# Fitting a minibinder to a phosphoglycerate mutase family protein

The target was a phosphoglycerate mutase family protein from Megasphaera, possibly a single domain of it. Its site spanned loops and helices, with aromatic side chains set among charged and polar ones.

Target sequence: MRHGKAQPFDLHQPDKLRELTEKGCNQASSMAKWASSWWPSGKTALWVSPYVRTCQTAAYLEKHLPIEQFHTHKAIASGDLVAVYNEILSRETADVVCIIGHSPFLDRWAQAWTGTAVDFKTGSMALFDFDVHGGRIGSASLLFYVHPKALKFLGPSYKE

Starting binder, 90 residues: MYKYKVEDATAEEFKNEKGDIYYRFTLYIKDKETGEYKKVIADVDAEDDSAEILEAEPVPESKVKGEVSELVKENDYIRMSVEKILFLLQ

In silico complex, binder last:
């Protein structure tokens, strides 16, 4: 998942301290609520970039999903897929592993795993069928990508 | 896989007539396979971090200063923006 929309970048402020906007919070909340409707049973491990905006996004997932563990890892922020694979993905025993990170690194990882170009917008989520044994960084099939704007078309509504 | 090595990177803040802020990047990059140098001009939207390649043209090595990127190392937004621009070029 990519973090929700953050405050605009300002050259005079630390980037890693940028917070979610109200829109970014709504994106994260809506995505977490929608994900709770289909999230697999079993253990979930949540791994997050240590930046404020990614940790704030993670807090919305923790509120709605069956998450027992919340971890930060600097490699998610630096875009080091080899480290993410070796130190997180290859060692995780959870039934679901969720990563909250940044563009363009998530986009590159999706392409490296699947061969599919994925354009991660803020608050967007992608689900992969991940094969940890699929080479030096694993491999995957893309099951879905969902933009937050699409959530109004997804899930049951008895009023509609 | 990264195809390019960044030899130099600069960014400048601009504001359009509507007041939207964007950052214009000028990159000098080296193709790791061919050894060719390119000058790249790209805009990154400060609001949603979207990137657009405006120009990508071959340049001789003599145009490349080789003064890299303390700014890229020190500023996470600049570093992530450069990585986004490189991803679009592949």
């Amino acid at each position: 998942m990519r973090h929700g929309k953050a405050q605009p970048f300002d050259l005079h402020q630390p980037d890693k301290l940028r917070e979610l906007t109200e829109k970014g919070c709504n994106q994260a909340s809506s995505m977490a609520k929608w994900a709770s409707s289909w999230w697999p049973s079993g253990k979930t491990a949540l791994w997050v970039s240590p930046y404020v905006r990614t940790c704030q996004t993670a807090a919305y997932l923790e509120k709605h999903l069956p998450i027992e563990q919340f971890h930060t890892h600097k490699a998610i922020a630096s875009g080091d897929l080899v480290a993410v694979y070796n130190e997180i993905l290859s060692r995780e025993t959870a039934d679901v592993v969720c990563i909250i990170g940044h563009s363009p690194f998530l986009d590159r990882w999706a392409q490296a795993w699947t061969g599919t170009a994925v354009d991660f917008k803020t608050g967007s989520m992608a689900l992969f069928d991940f094969d940890v044994h699929g080479g030096r960084i694993g491999s995957a099939s893309l099951l879905f990508y969902v933009h937050p704007k699409a959530l109004k078309f997804l899930g049951p509504s008895y009023k509609e | 896989m990264y195809k390019y090595k960044v030899e130099d990177a600069t960014a400048e803040e601009f504001k359009n007539e509507k007041g939207d802020i964007y950052y214009r990047f000028t990159l000098y990059i080296k193709d790791k396979e061919t050894g060719e140098y390119k000058k790249v001009i790209a805009d990154v939207d400060a609001e949603d971090d979207s990137a657009e390649i405006l120009e990508a043209e071959p340049v001789p090595e003599s145009k490349v200063k080789g003064e890299v990127s303390e700014l890229v190392k020190e500023n996470d937004y600049i570093r992530m923006s450069v990585e986004k621009i490189l991803f679009l070029l592949q």

All structures and binding outcomes here were predicted by a model, and none was measured in an assay. Each trial made substitutions in the reference, meaning the best binder so far, and these were carried forward only if the variant replaced it.

## The binder's second helix and neighbouring strand

Trial 1, D76Q+F87Q, was predicted to weaken binding greatly. Binder D76 had hydrogen-bonded to target Y51, while binder F87 lay against target D107, R108 and Q111. The model could not place the variant reliably, so its new contacts were unknown, and either substitution could have been responsible.

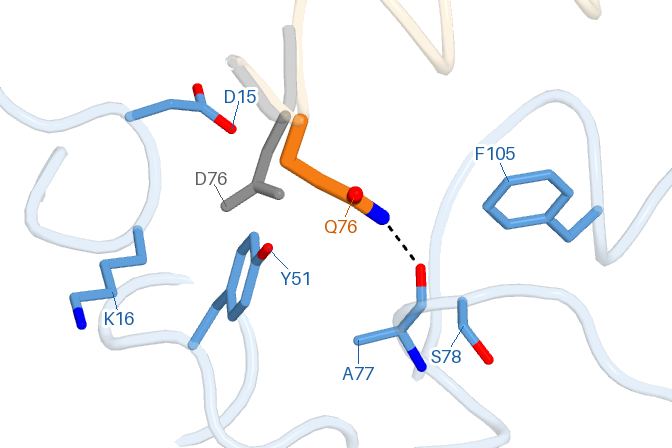
D76Q near target D15 and Y51, with the old side chain gray, the new one orange and target residues blue. Throughout, dashed lines are the polar contacts of just the one model drawn; the text goes by what most predictions agree on, which may be fewer bonds.

In trial 2, Y23M+Y77V came out about level in the prediction, and the reference stayed. Both replacements kept the tyrosines' partners, including target F9, and binder V77 also reached target L11. Binder V44 and A46 gained packing against target F9, perhaps compensating for the missing rings.

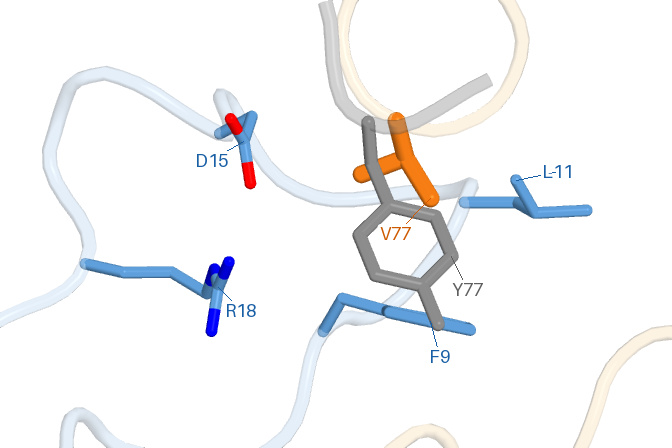
Y77V beside target F9, L11 and D15.

E83D+F87L, in trial 3, was expected to hurt. Binder E83 had formed a salt bridge with target R108 and rested against target P104 and F105. The shorter aspartate lost that bridge, and both new side chains only grazed the surface, suggesting insufficient reach.

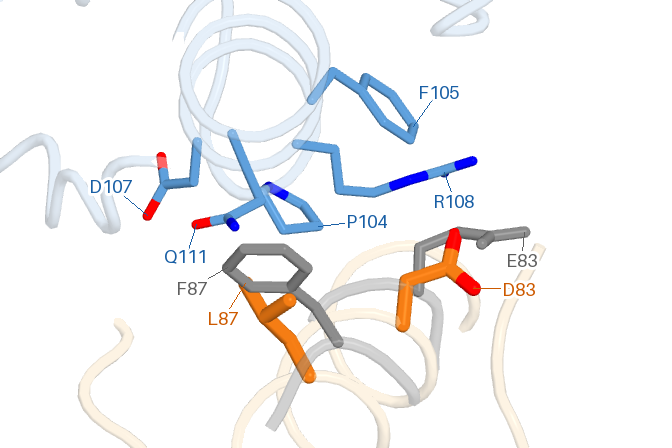
E83D+F87L with target P104, F105 and R108.

Trial 4 tried E83P+F87Y, which fell far behind in the prediction. Both original residues had contacted target R108, but no dependable arrangement emerged for their replacements. Proline lacks the backbone hydrogen that helices use for bonding, a plausible cause, although tyrosine's added hydroxyl may also have mattered.

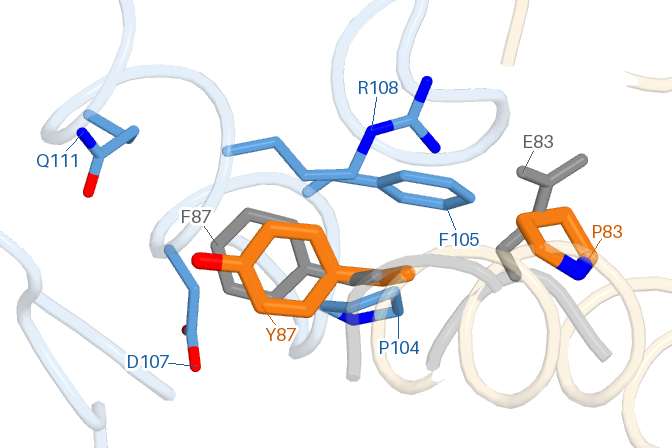
E83P+F87Y near target P104, R108 and Q111.

With E47V+F87D, trial 5 was less likely to bind, by the model, and its placement was uncertain. Valine could not reproduce binder E47's salt bridge to target K5. Aspartate would also have put a negative charge where the ring had met acidic target D107.

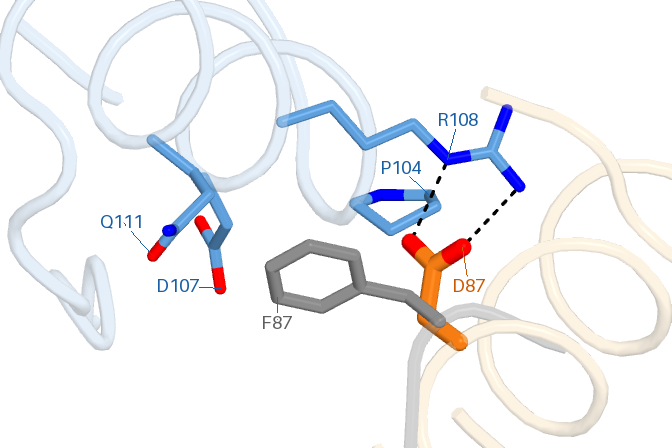
F87D beside target D107, R108 and Q111.

Trial 6, Y23L+F87K, was predicted to diminish binding sharply. It removed one ring from target F9 and L11 and another from the patch around target R108. New contacts were unresolved, but repulsion between lysine and that arginine was one possibility.

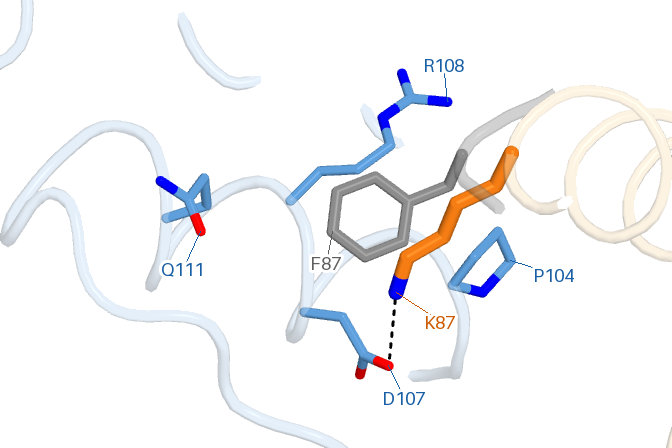
F87K with target P104, D107 and R108.

## Around target H102, S103 and P104

Y77L+K84Y was expected to hurt badly in trial 7. Binder K84 had hydrogen-bonded to target S103 and leaned on target P104, whereas the variant had no trustworthy fit. Since position 77 had accepted valine in trial 2, suspicion fell more on exchanging a flexible lysine for a bulky ring.

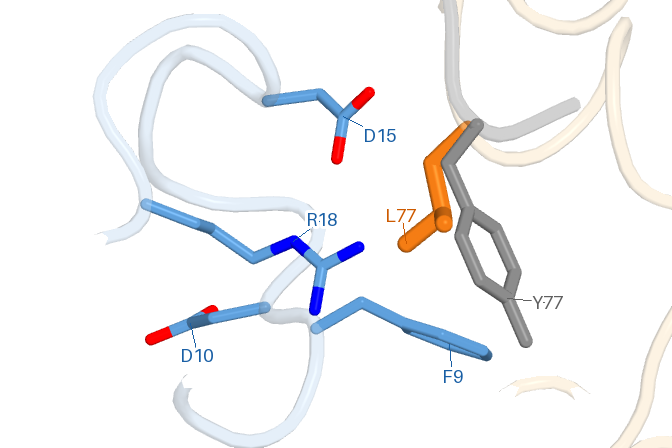
Y77L near target F9 and D15.

In trial 8, K84Q+F87D came out far behind in the prediction, with no settled binding geometry. Glutamine can donate a hydrogen bond, as the lysine had to target S103, but it lacks the charge. That change could not be separated from losing the ring at 87.

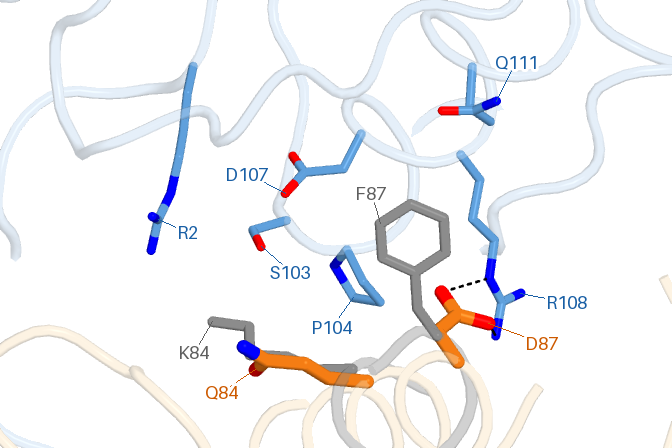
K84Q+F87D among target S103, P104, D107 and R108.

Trial 9 introduced D49S+K84D and was much less likely to bind, by the model. Serine could not keep binder D49's salt bridge to target R2. Binder K84 had sat near that same positive residue, so an acid might have seemed attractive, yet aspartate may have been too short to reach target S103. The modelled complex was too uncertain to tell.

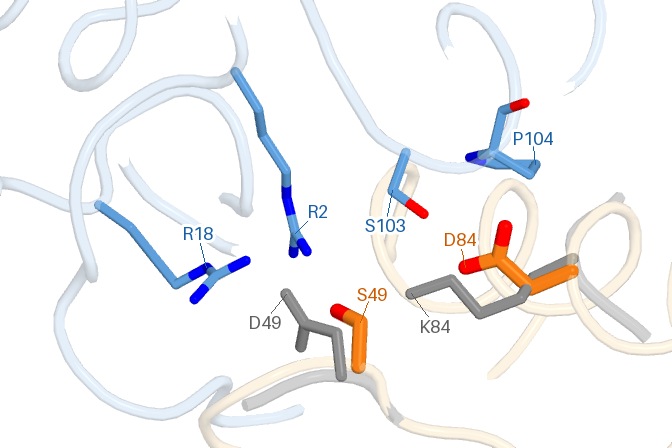
D49S+K84D laid onto the earlier design's pose, near target R2, S103 and P104.

M80F+E83A, in trial 10, was predicted to weaken binding. Binder M80 had nestled among target Y51, H102 and F105. The variant's contacts were unclear, but phenylalanine is less adaptable than methionine, and alanine offered little to replace the glutamate's packing.

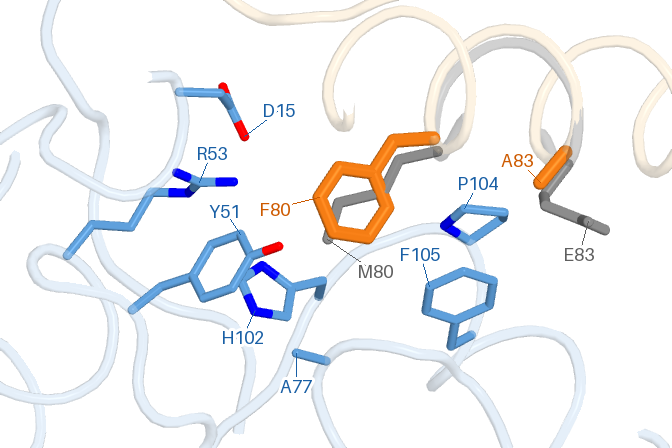
M80F+E83A with target Y51, H102, P104 and F105.

Trial 11, A11L+M80R, was predicted to strengthen binding and became the reference. Arginine gave up packing against target Y51, kept target H102 and F105, and added a salt bridge to target D15, despite nearby positive target R18 and R53. The backbone of binder residues 46–48 also gained hydrogen bonds to target R18 and R2. Binder position 11 had no consistent target contact before or after, making arginine the likelier contributor, though its effect was not isolated.

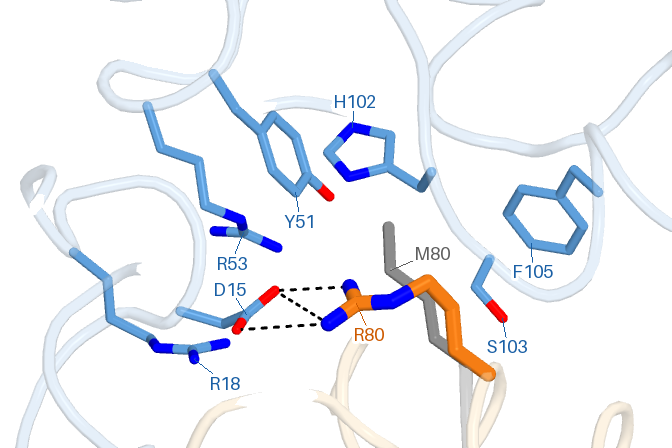
M80R among target D15, R18, H102 and F105.

In trial 12, E83M+F87L came out behind this new reference in the prediction. Methionine traded the salt bridge to target R108 for packing against target P104 and F105. Leucine touched target P104 and R108 but lost target D107 and Q111, suggesting that it covered this patch less well than a flat ring.

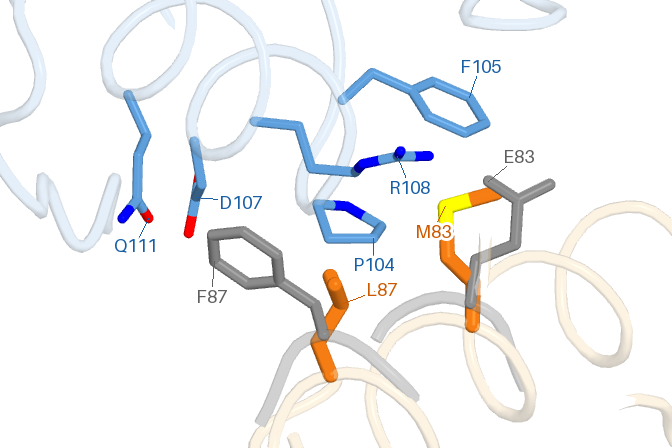
E83M+F87L beside target P104, F105 and R108.

Y23F+R80F was expected to hurt in trial 13. Binder position 23 kept its partners, while binder F80 regained target Y51 but lost the bridge to target D15. Hydrogen bonds to target R18 and S78 disappeared too. The inference was that aromatic packing did not repay the lost polar interactions.

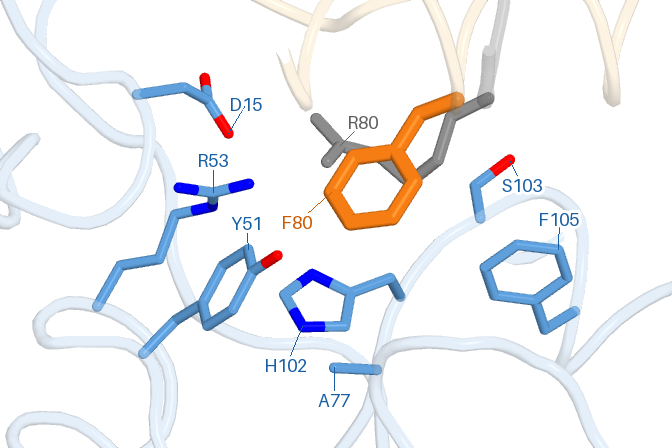
R80F near target D15, Y51, H102 and F105.

Trial 14, E83R+K84R, was predicted to diminish binding severely. In the reference, binder E83 paired with target R108, and binder K84 had salt bridges to target D107 and D119. The variant could not be positioned with confidence. Arginine at 83 may have repelled target R108, and the broader arginine tip at 84 may have fitted poorly despite conserving charge.

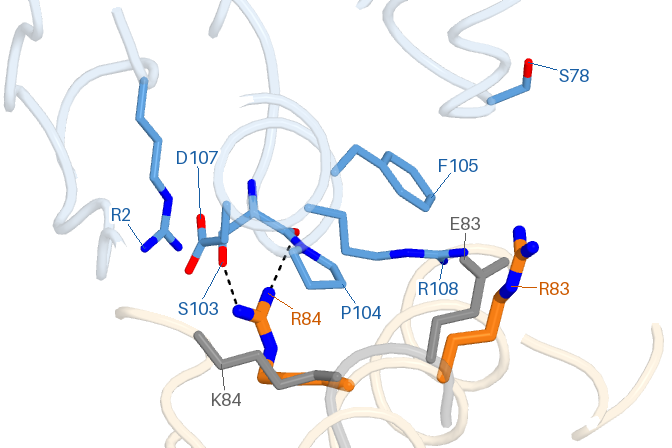
E83R+K84R with target S103, D107 and R108.

## The binder's loops and the adjoining helix face

N75E+R80V left trial 15 far behind in the prediction. Binder N75 had touched target F9, and binder R80 had stretched to target D15. No reliable complex emerged, but valine could not supply that salt bridge, and its branched shape generally suits helices poorly.

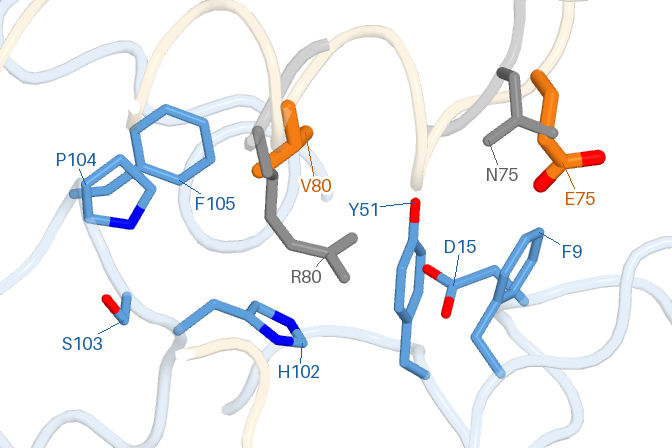
N75E+R80V near target F9, D15 and H102.

In trial 16, E47Q+Y77F was predicted to boost binding, and both substitutions were carried forward. Glutamine lost the salt bridge to target K5 but still lay against target K5 and P8, and it added a hydrogen bond to the backbone of target A6. Phenylalanine kept the tyrosine's contacts with target F9 and D15, suggesting that the hydroxyl was dispensable. Either change could have supplied the gain.

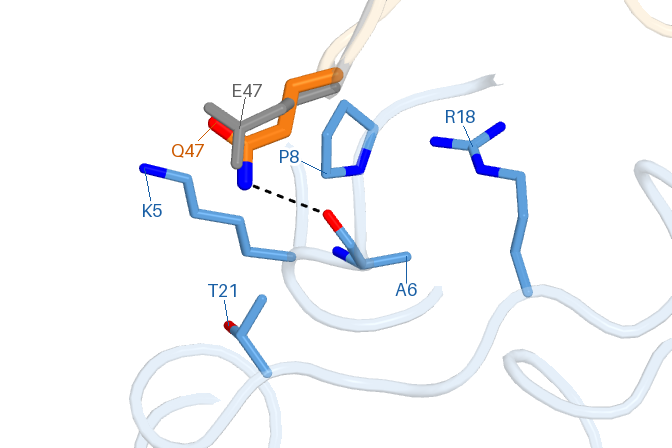
E47Q beside target K5, A6 and P8.

Trial 17, A56P+E83H, came out ahead in the prediction and became the reference. Histidine gave up the bridge to target R108, kept target F105 and added target P104, so that bridge was apparently not essential. Binder position 56 made no lasting target contact in either form. Proline might have stiffened its loop, but the contacts could not show this.

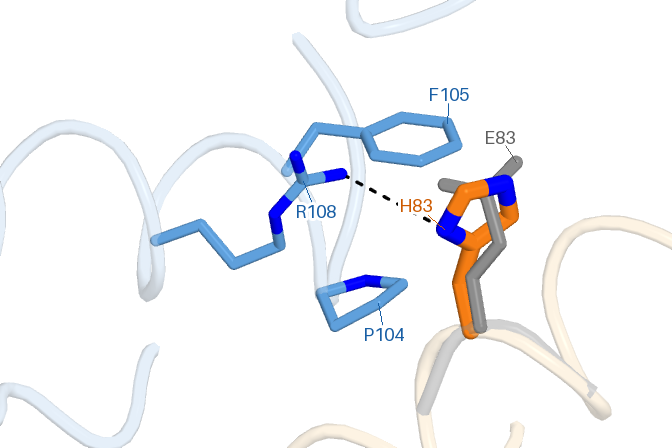
E83H with target P104, F105 and R108.

A46N+D76K, in trial 18, was expected to hurt greatly. Binder position 46 kept its backbone hydrogen bond to target F9, but positions 46 and 47 lost theirs to target R18. Lysine lost the aspartate's hydrogen bond to target Y51 and only brushed target D15. Reversing the charge beside that acid thus produced no salt bridge to it.

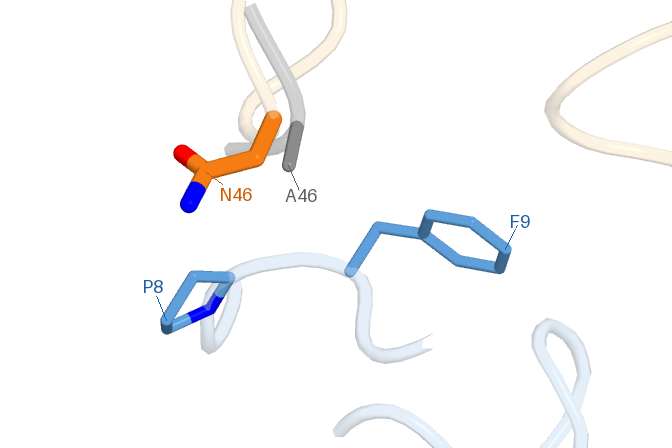
A46N near target P8 and F9.

## The whole interface

The best design came from trial 17 and carried A11L+E47Q+A56P+Y77F+M80R+E83H. It came out far ahead of the start in the prediction, with a confidently modelled interface.

Final sequence: MYKYKVEDATLEEFKNEKGDIYYRFTLYIKDKETGEYKKVIADVDAQDDSAEILEPEPVPESKVKGEVSELVKENDFIRRSVHKILFLLQ

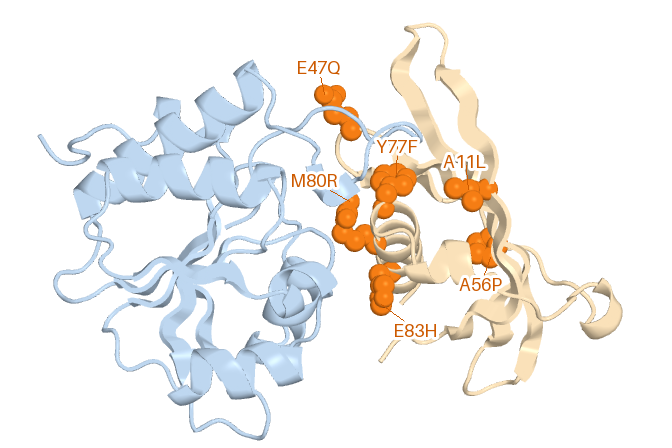
The final complex, with the target pale blue, the binder pale orange and side chains that differ from the start as orange spheres.

The predictions favored an interface carried by the binder's second helix. Arginine at 80 reached target D15 while lying along target H102 and F105, and histidine at 83 covered target P104 and F105. Alongside them, the model preferred aspartate at 76 for target Y51, lysine at 84 for target S103, and phenylalanine at 87 for target D107, R108 and Q111.

Around target F9, the predictions favored hydrophobic or aromatic side chains at binder positions 23 and 77, with some latitude. The nearby binder loop did best with alanine at 46 and glutamine at 47, and relied heavily on backbone hydrogen bonds.

The changes to avoid, by the model, were replacing binder D76, K84 or F87, putting phenylalanine or valine at 80, and putting proline or arginine at 83. Because every substitution was tested with a partner, these preferences for individual positions remained inferences.